Q: What are the two proteins, and how does the starting design sit?

Target, a YraN family protein from Brevundimonas: MRCPPDHLPEPRAAQRAARSRKGLNARKQGHQGEWLAALYLMAKGYQILGFRLKTPQAEIDLLARKGSILAVVEVKRRQSPELALMALSSDQQERLLNAGNRIVRTRPSLQKLEPRLDLIALSPGRLPRHLKGLTTTQGTAF

Starting design, an 81-residue minibinder: MKIFKKFSPEFRRALMRIIEKFAKKAKKADEEEEEEAVEEFVAAFLALMEANEEEFEDFDDEDFKEFPQDFQELLAAARRR

This is the structural model for those sequences.
């Protein structure tokens, strides 16, 4: 929804603003969502360790730590948190956990941390929902 | 700091106001109050971004990756006050 701004742009600027809004929506919604998820985690006391990390097992949206937990975080944008959870397949959950396990095995500074798979669900008109410790997967939650 | 300097003065002031409000509220908070402060902070930041899409028009992928570090520094500074 577009609200009138405090200042009215010039006619050409108004046309550019409309196109920019369309372009922003079509652009890198992943970047905006991942930023919001990272800010949310930092406000909750997490330290962000990595962003869009490529591993042989999976691409990790966010890697963060808090206390003894290494959070492997997937960010999903859906109409509801339930739909976001449904969009995260058990195969993807397993690959993400495997990536987290490998990180703790191969990085000495992280070896004492316990990997945990988390989901941050971003839904229109709602605050982020942080679902901690998704259960792996082979026979859970259908 | 690099990312913060790319923002207009008006956007920077609005962002700092949101961060300072969060830091003040979180400083005194128990766990439930801290979660409420986090939610308020996130909602305010989202609204600010949506109202100021032009501030991000020239951001590339590296700018987006550097923002979390700049933000962590701003938050730490606000909490020390």
């Amino acid at each position: 929804m577009r609200c009138p701004p405090d200042h009215l742009p010039e006619p050409r600027a108004a046309q550019r603003a409309a196109r920019s809004r369309k372009g922003l929506n079509a652009r890198k919604q992943g970047h905006q969502g991942e930023w919001l998820a990272a800010l949310y985690l930092m406000a909750k006391g997490y330290q962000i360790l990595g962003f869009r990390l490529k591993t042989p097992q999976a691409e990790i949206d966010l890697l963060a730590r808090k206390g003894s937990i290494l959070a492997v975080v997937e960010v999903k944008r859906r109409q509801s948190p339930e739909l976001a959870l449904m969009a995260l397949s058990s195969d993807q959950q397993e690959r993400l956990l495997n990536a987290g396990n490998r990180i703790v095995r191969t990085r000495p500074s992280l070896q004492k941390l316990e990997p945990r798979l988390d989901l941050i669900a971003l839904s229109p008109g709602r605050l982020p929902r942080h679902l901690k410790g998704l259960t792996t997967t082979q026979g859970t939650a259908f | 700091m690099k990312i913060f300097k790319k923002f207009s003065p008006e956007f920077r002031r609005a962002l700092m106001r949101i961060i300072e409000k969060f830091a003040k509220k979180a400083k005194k908070a128990d766990e439930e109050e801290e979660e409420e402060a986090v939610e308020e902070f996130v909602a305010a930041f989202l609204a600010l971004m949506e109202a100021n899409e032009e501030e991000f028009e020239d951001f590339d992928d590296e700018d987006f990756k550097e923002f979390p570090q700049d933000f962590q520094e701003l938050l730490a500074a606000a909490r020390r006050r």

A: The structures and changes in binding discussed here are all computed, not measured. The binder uses mainly its third and fourth helices. From helix 3, V38, F41, V42, F45 and L46 cover the target's L36, L39, Y40, A43 and K44, while E39 reaches the target's loop residue L127. From helix 4, F64, F67, P68, F71 and Q72 lie across the target's H31, W35, L39, M42 and F51.

Q: What does A43R do in the binder's helix 3?

A: It is predicted to be advantageous. The alanine only grazes target L127, whereas arginine rests against it, and binder V42 gains contact with that leucine too. The long aliphatic stem of arginine probably supplies the reach that alanine lacks. This variant becomes the baseline.

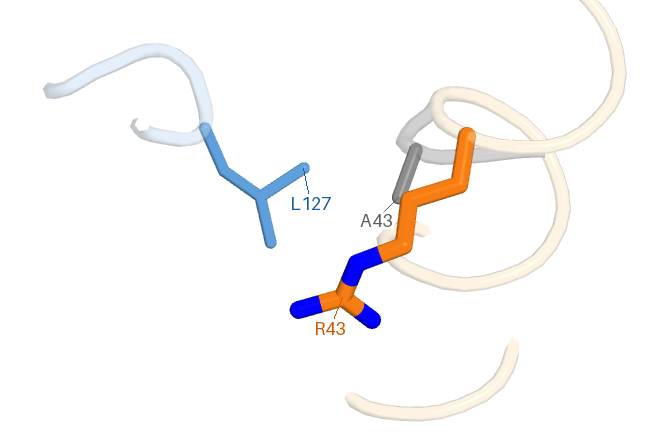
A43R beside target L127, with the old side chain in gray, the new one in orange and target residues in blue. Each close-up shows one of several predicted models, with close polar atoms joined by dashes; a bond that most other predictions lack is treated as absent in the text.

Q: And F71Y, in helix 4?

A: Predicted affinity decreases, so F71 stays. Phenylalanine touches target L39 and M42, but tyrosine keeps only M42. The binder shifts, and its Q72 loses a hydrogen bond to the backbone of target I48. The added hydroxyl may be hard to accommodate on this nonpolar patch.

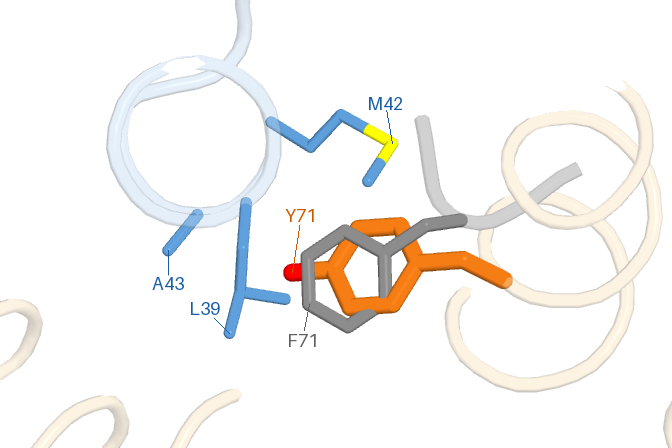
F71Y with target L39, M42 and A43.

Q: How does F45D fare?

A: It is predicted to be tolerated, with no gain to carry forward. Aspartate still touches target L39, as the ring does, though binder V42 loses target L127. The contacts do not explain why a charge beside a leucine costs so little.

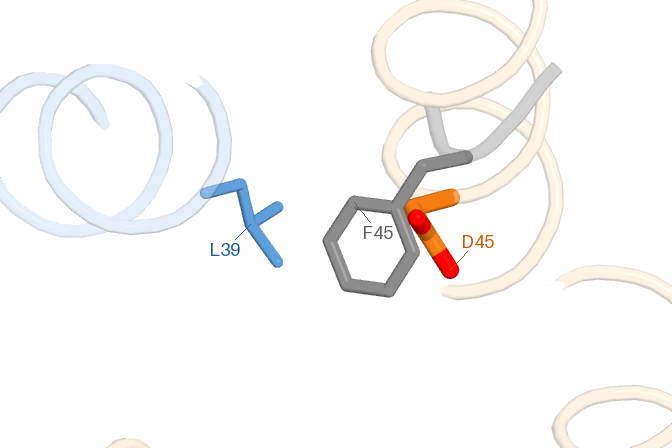
F45D next to target L39.

Q: What about M49L/F67M?

A: Predicted affinity is essentially unchanged, and the baseline stands. Binder M49 lies against target Q32 and W35, while the shorter leucine only brushes W35. At position 67, methionine takes over the ring's contact with W35. Binder F56 also gains a backbone hydrogen bond to target K28, so small losses and gains may cancel.

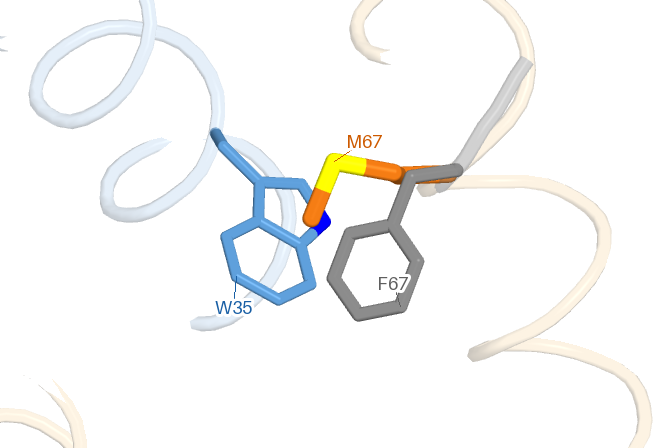
F67M beside target W35.

Q: What happens with Q72I?

A: It is predicted to be severely damaging and is dropped. Both side chains touch target M42 and I48, but only glutamine can hydrogen-bond to the I48 backbone. Binder K65 also loses target F51. The likely lesson is that a backbone group on this target strand needs a polar partner, which nonpolar packing cannot replace.

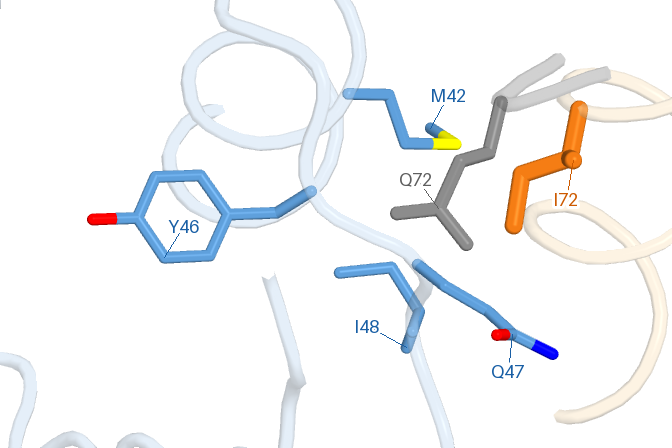
Q72I among target M42, Y46, Q47 and I48.

Q: And L75F, further along helix 4?

A: This mutation is predicted to be tolerated but is not adopted. Leucine touches target M42, and the larger ring adds L39 and A43, while binder F45 picks up target L36. There seems to be room for a bigger hydrophobe, although the extra contact brings no clear benefit.

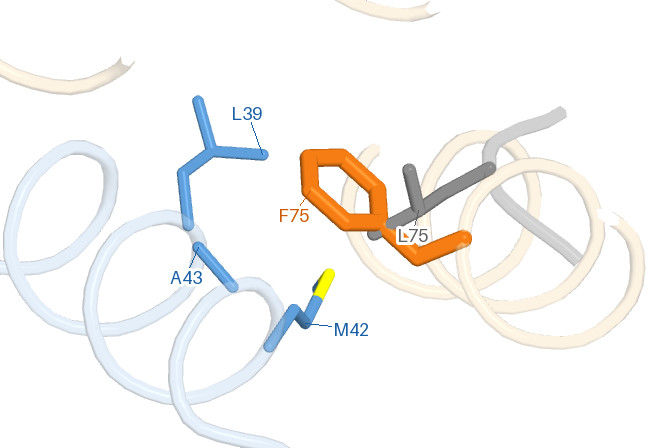
L75F with target L39, M42 and A43.

Q: What comes of F56I/R79K?

A: Predicted affinity holds steady, and neither mutation is kept. Isoleucine preserves the phenylalanine's contact with target W35 and adds Q32. Binder R79 only skims target M42 and A43, and lysine has no lasting contact, so there is apparently little to lose there in this baseline.

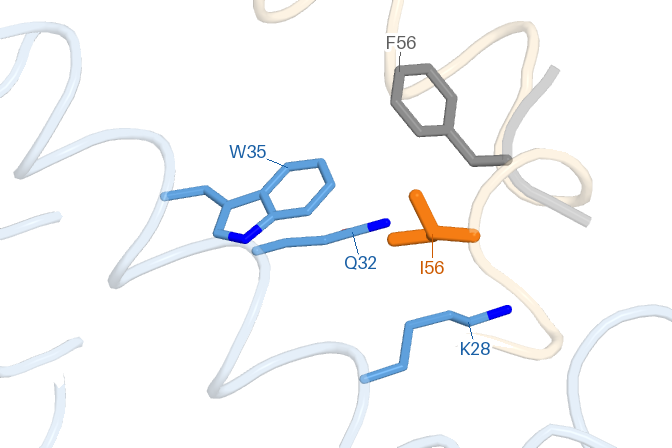
F56I near target K28, Q32 and W35.

Q: How about F64M/F71V?

A: The pair is predicted to be very damaging and is discarded. In the baseline, binder F64 sits against target H31 and W35, with a backbone hydrogen bond to W35, and F71 covers target L39 and M42. The variant cannot be placed reliably, so its contacts are unknown. Removing two rings plausibly strips helix 4 of much of its support, but their separate effects cannot be told apart.

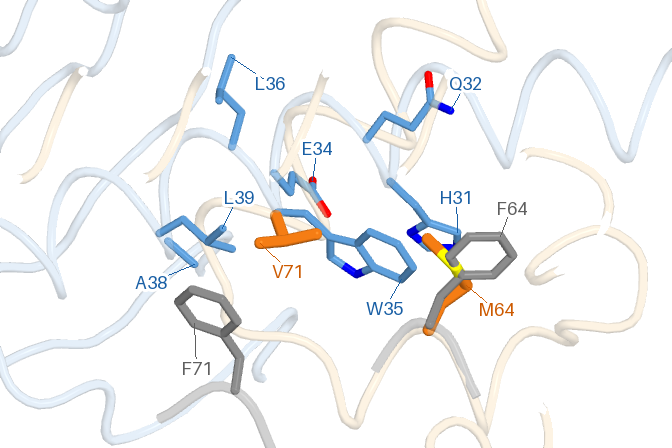
F64M/F71V laid onto the earlier design's pose, with target H31, Q32, E34, W35, L36, A38 and L39.

Q: What does F41K do?

A: Predicted affinity decreases, and F41 is retained. The ring lies on target L39 and A43, whereas lysine finds no stable partner. The binder moves, its V42 losing target L127 and P128 and its K65 losing F51. A charged chain seems a poor substitute for a ring on this hydrophobic spot.

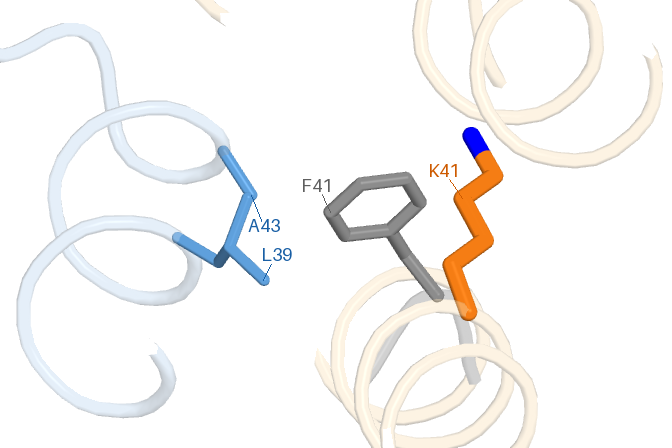
F41K beside target L39 and A43.

Q: And E39W/F56I?

A: Together they are predicted to be damaging, so the baseline is unchanged. Tryptophan extends the glutamate's contact with target L127 to P128, while I56 loses touch with target W35. The pose changes: binder E35 gains a hydrogen bond to target Y40 and a salt bridge with K44, but binder V42, R43 and F64 lose target P128, L127 and H31, respectively. F56I is tolerated alongside R79K, which casts suspicion on the bulky tryptophan without proving it responsible.

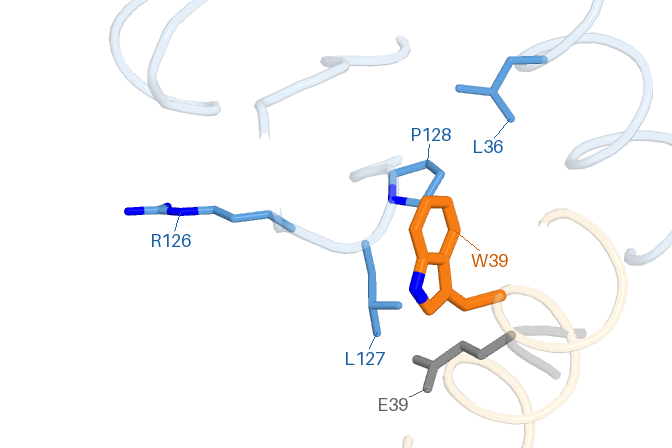
E39W with target L36, R126, L127 and P128.

Q: What is the outcome of P68F/Q69M?

A: Predicted affinity increases, making this the new baseline. Proline touches target W35 and F51, and phenylalanine instead spans W35 and M42. Methionine reaches target I48 and F51, where glutamine has no consistent contact. As the binder resettles, its V42 trades target P128 for L39 and its Q72 gains Q47, while F56 leaves W35 and F64 leaves H31. Fuller hydrophobic coverage may explain the gain, and removing a proline may steady the helix, but neither mutation can be credited alone.

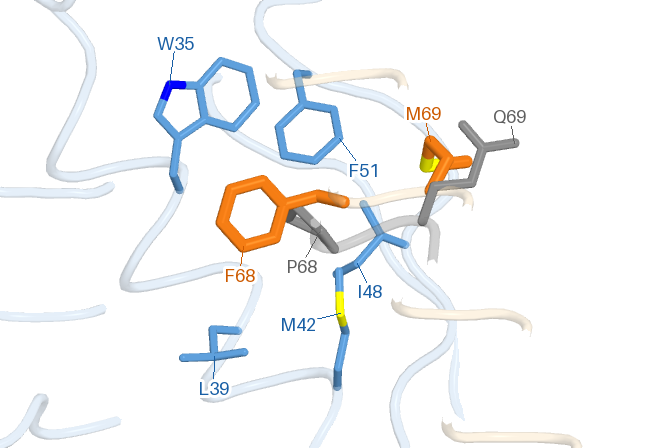
P68F/Q69M against target W35, L39, M42, I48 and F51.

Q: Back in helix 3, what about V38I/E39G?

A: This variant is predicted to be advantageous and becomes the baseline. Isoleucine meets the same target residues as valine, Y40, A43 and K44, while glycine gives up most of the glutamate's contact with target L127. No new contact explains the gain. Isoleucine may fill its site more snugly, or losing the glutamate may ease the fit against the loop.

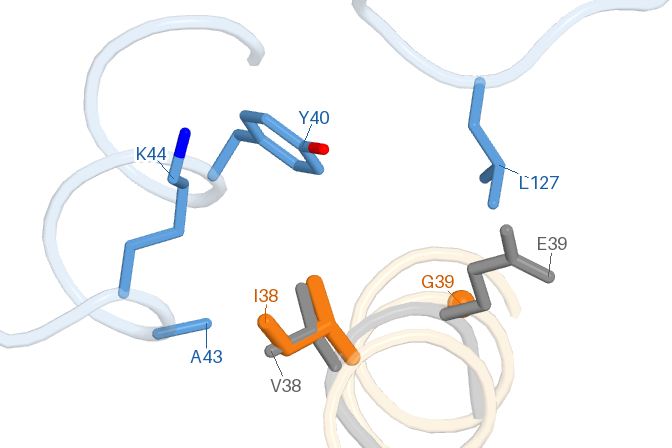
V38I/E39G with target Y40, A43, K44 and L127.

Q: How does E34A/L46F fare?

A: It is predicted to be tolerated, and the baseline remains. Binder E34 hardly reaches target A43, and alanine makes no regular contact. Phenylalanine keeps the leucine's contact with target L36 and adds L39, but binder I38 loses target K44. These changes may roughly balance.

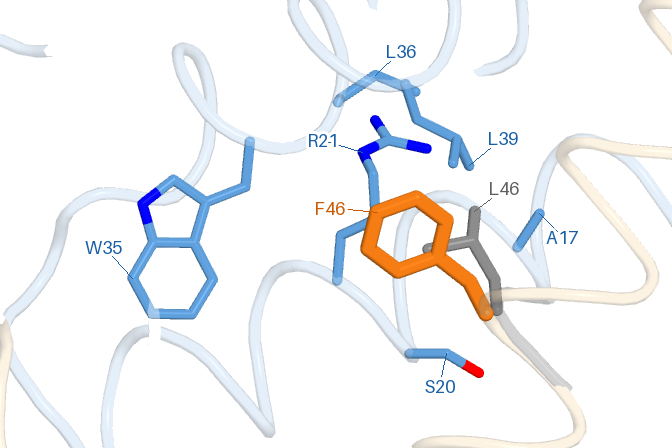
L46F with target A17, S20, R21, W35, L36 and L39, the old binder laid onto the new pose.

Q: And G39Y/D61Q?

A: A decrease in affinity is predicted, so both are left out. Tyrosine presses on target L127, which glycine only grazes. Glutamine hydrogen-bonds to target H31, while D61 has no steady partner in this baseline. Despite these additions, the binder shifts. As with E39W, a large ring at position 39 accompanies a changed pose and weaker predicted binding, though again a second mutation clouds the cause.

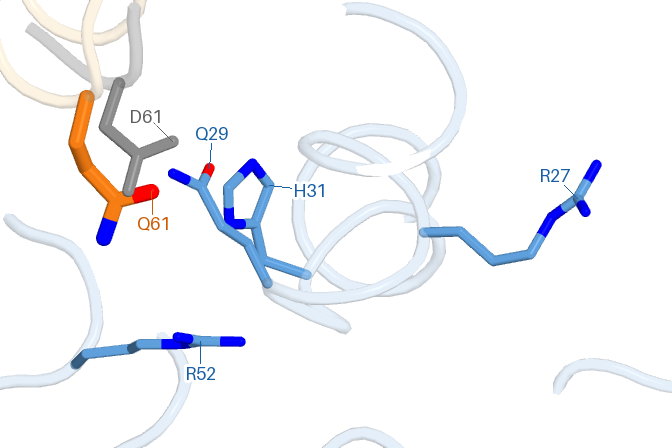
D61Q near target R27, Q29, H31 and R52.

Q: What does F45L/L75E do?

A: Predicted affinity decreases sharply, and the variant is set aside. Leucine at 45 still touches target L39, but glutamate at 75 abandons target M42. Binder F41 loses target L39, and M69 and Q72 both lose their packing against I48. Binder R43 regains target L127 and F68 picks up A38, evidently too little to compensate. Since position 45 accepts even aspartate in an earlier baseline, and 75 accepts phenylalanine, the charge at 75 is the likelier cause.

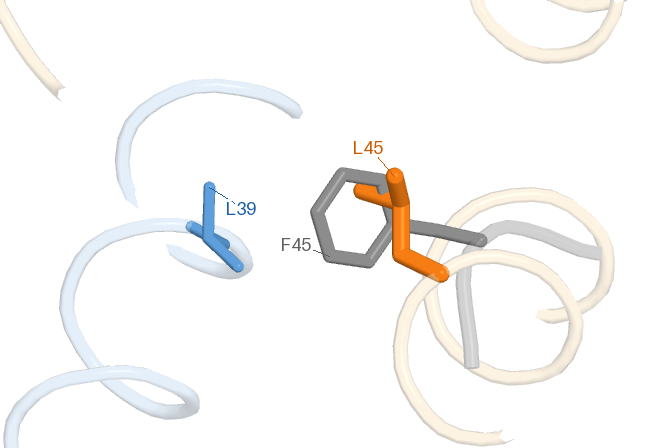
F45L beside target L39.

Q: What about K65D?

A: The charge reversal is predicted to be advantageous and is carried forward. Lysine simply lies against target F51. Aspartate keeps that contact, accepts a hydrogen bond from target W35 and forms a salt bridge with R52. Binder D61 also settles against target H31 and W35. An acid appears to complement this basic edge of the site, where lysine could be repelled.

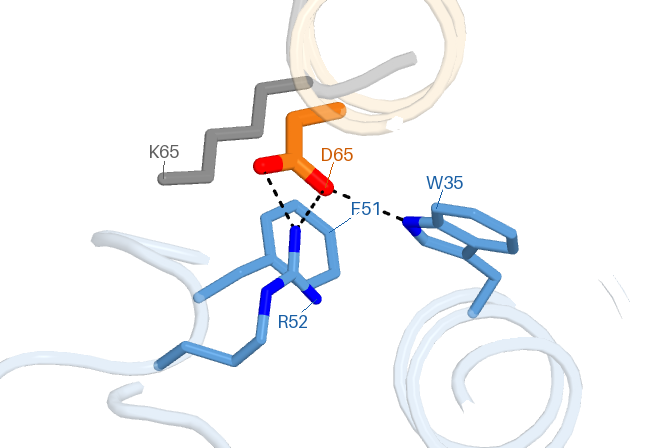
K65D with target W35, F51 and R52.

Q: And I38Y/Q72L?

A: It is predicted to be highly damaging and is not kept. In the baseline, binder I38 fits against target Y40, A43 and K44, and Q72 touches target M42, Q47 and I48 while hydrogen-bonding to the I48 backbone. No trustworthy pose emerges for the variant. Leucine cannot make that bond, which echoes Q72I, and tyrosine may also be too large for position 38.

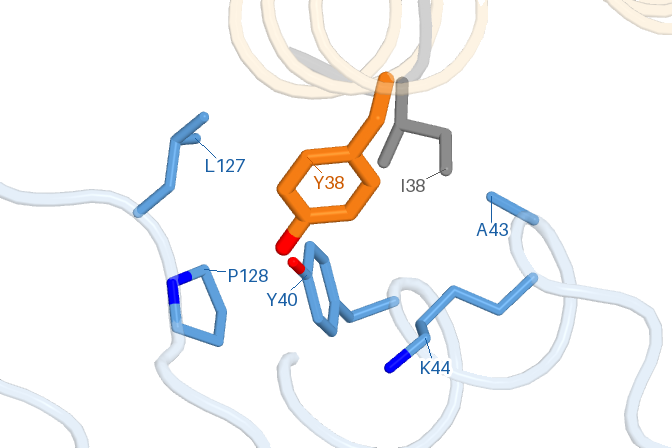
I38Y laid onto the earlier design's pose, with target Y40, A43, K44, L127 and P128.

Q: Which design comes out best overall?

A: The one combining V38I/E39G/A43R/K65D/P68F/Q69M. Its predicted affinity is far higher than that of the starting design, and its interface is modelled with confidence.

Final design: MKIFKKFSPEFRRALMRIIEKFAKKAKKADEEEEEEAIGEFVRAFLALMEANEEEFEDFDDEDFDEFFMDFQELLAAARRR

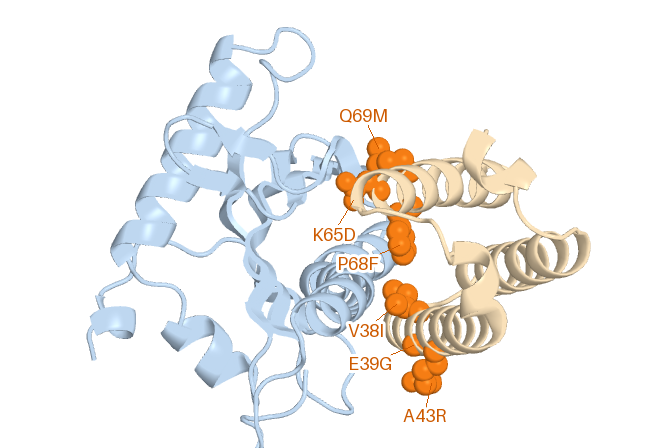
The final complex, with the target in pale blue, the binder in pale orange and side chains that differ from the start as orange spheres.

Q: What does this target want from a binder?

A: The predictions favor broad hydrophobic coverage of the target helix carrying W35, L39, M42 and A43. In the best design, binder F41, F64, F68 and F71 supply rings, I38 and L75 supply aliphatic chains, and M69 extends the coverage to target I48 and F51. Several of these are supported only by paired mutations. Binder positions 45 and 46 appear more forgiving, and R43 helps when introduced but is not a steady contact in the final model.

Around that core, the predictions favor well-placed polar groups: glutamine at binder position 72 for the backbone of target I48, and aspartate at 65 for target W35 and R52. In the final model, binder D61 also pairs with target R27 and H31, and R79 hydrogen-bonds to the backbone of target M42 and A43.

They disfavor a nonpolar replacement for binder Q72, lysine at 41, tyrosine at 71 and the joint loss of the rings at 64 and 71. With less certainty, they also argue against an acid at 75 and large rings at 39, even when such a ring adds contact with the target.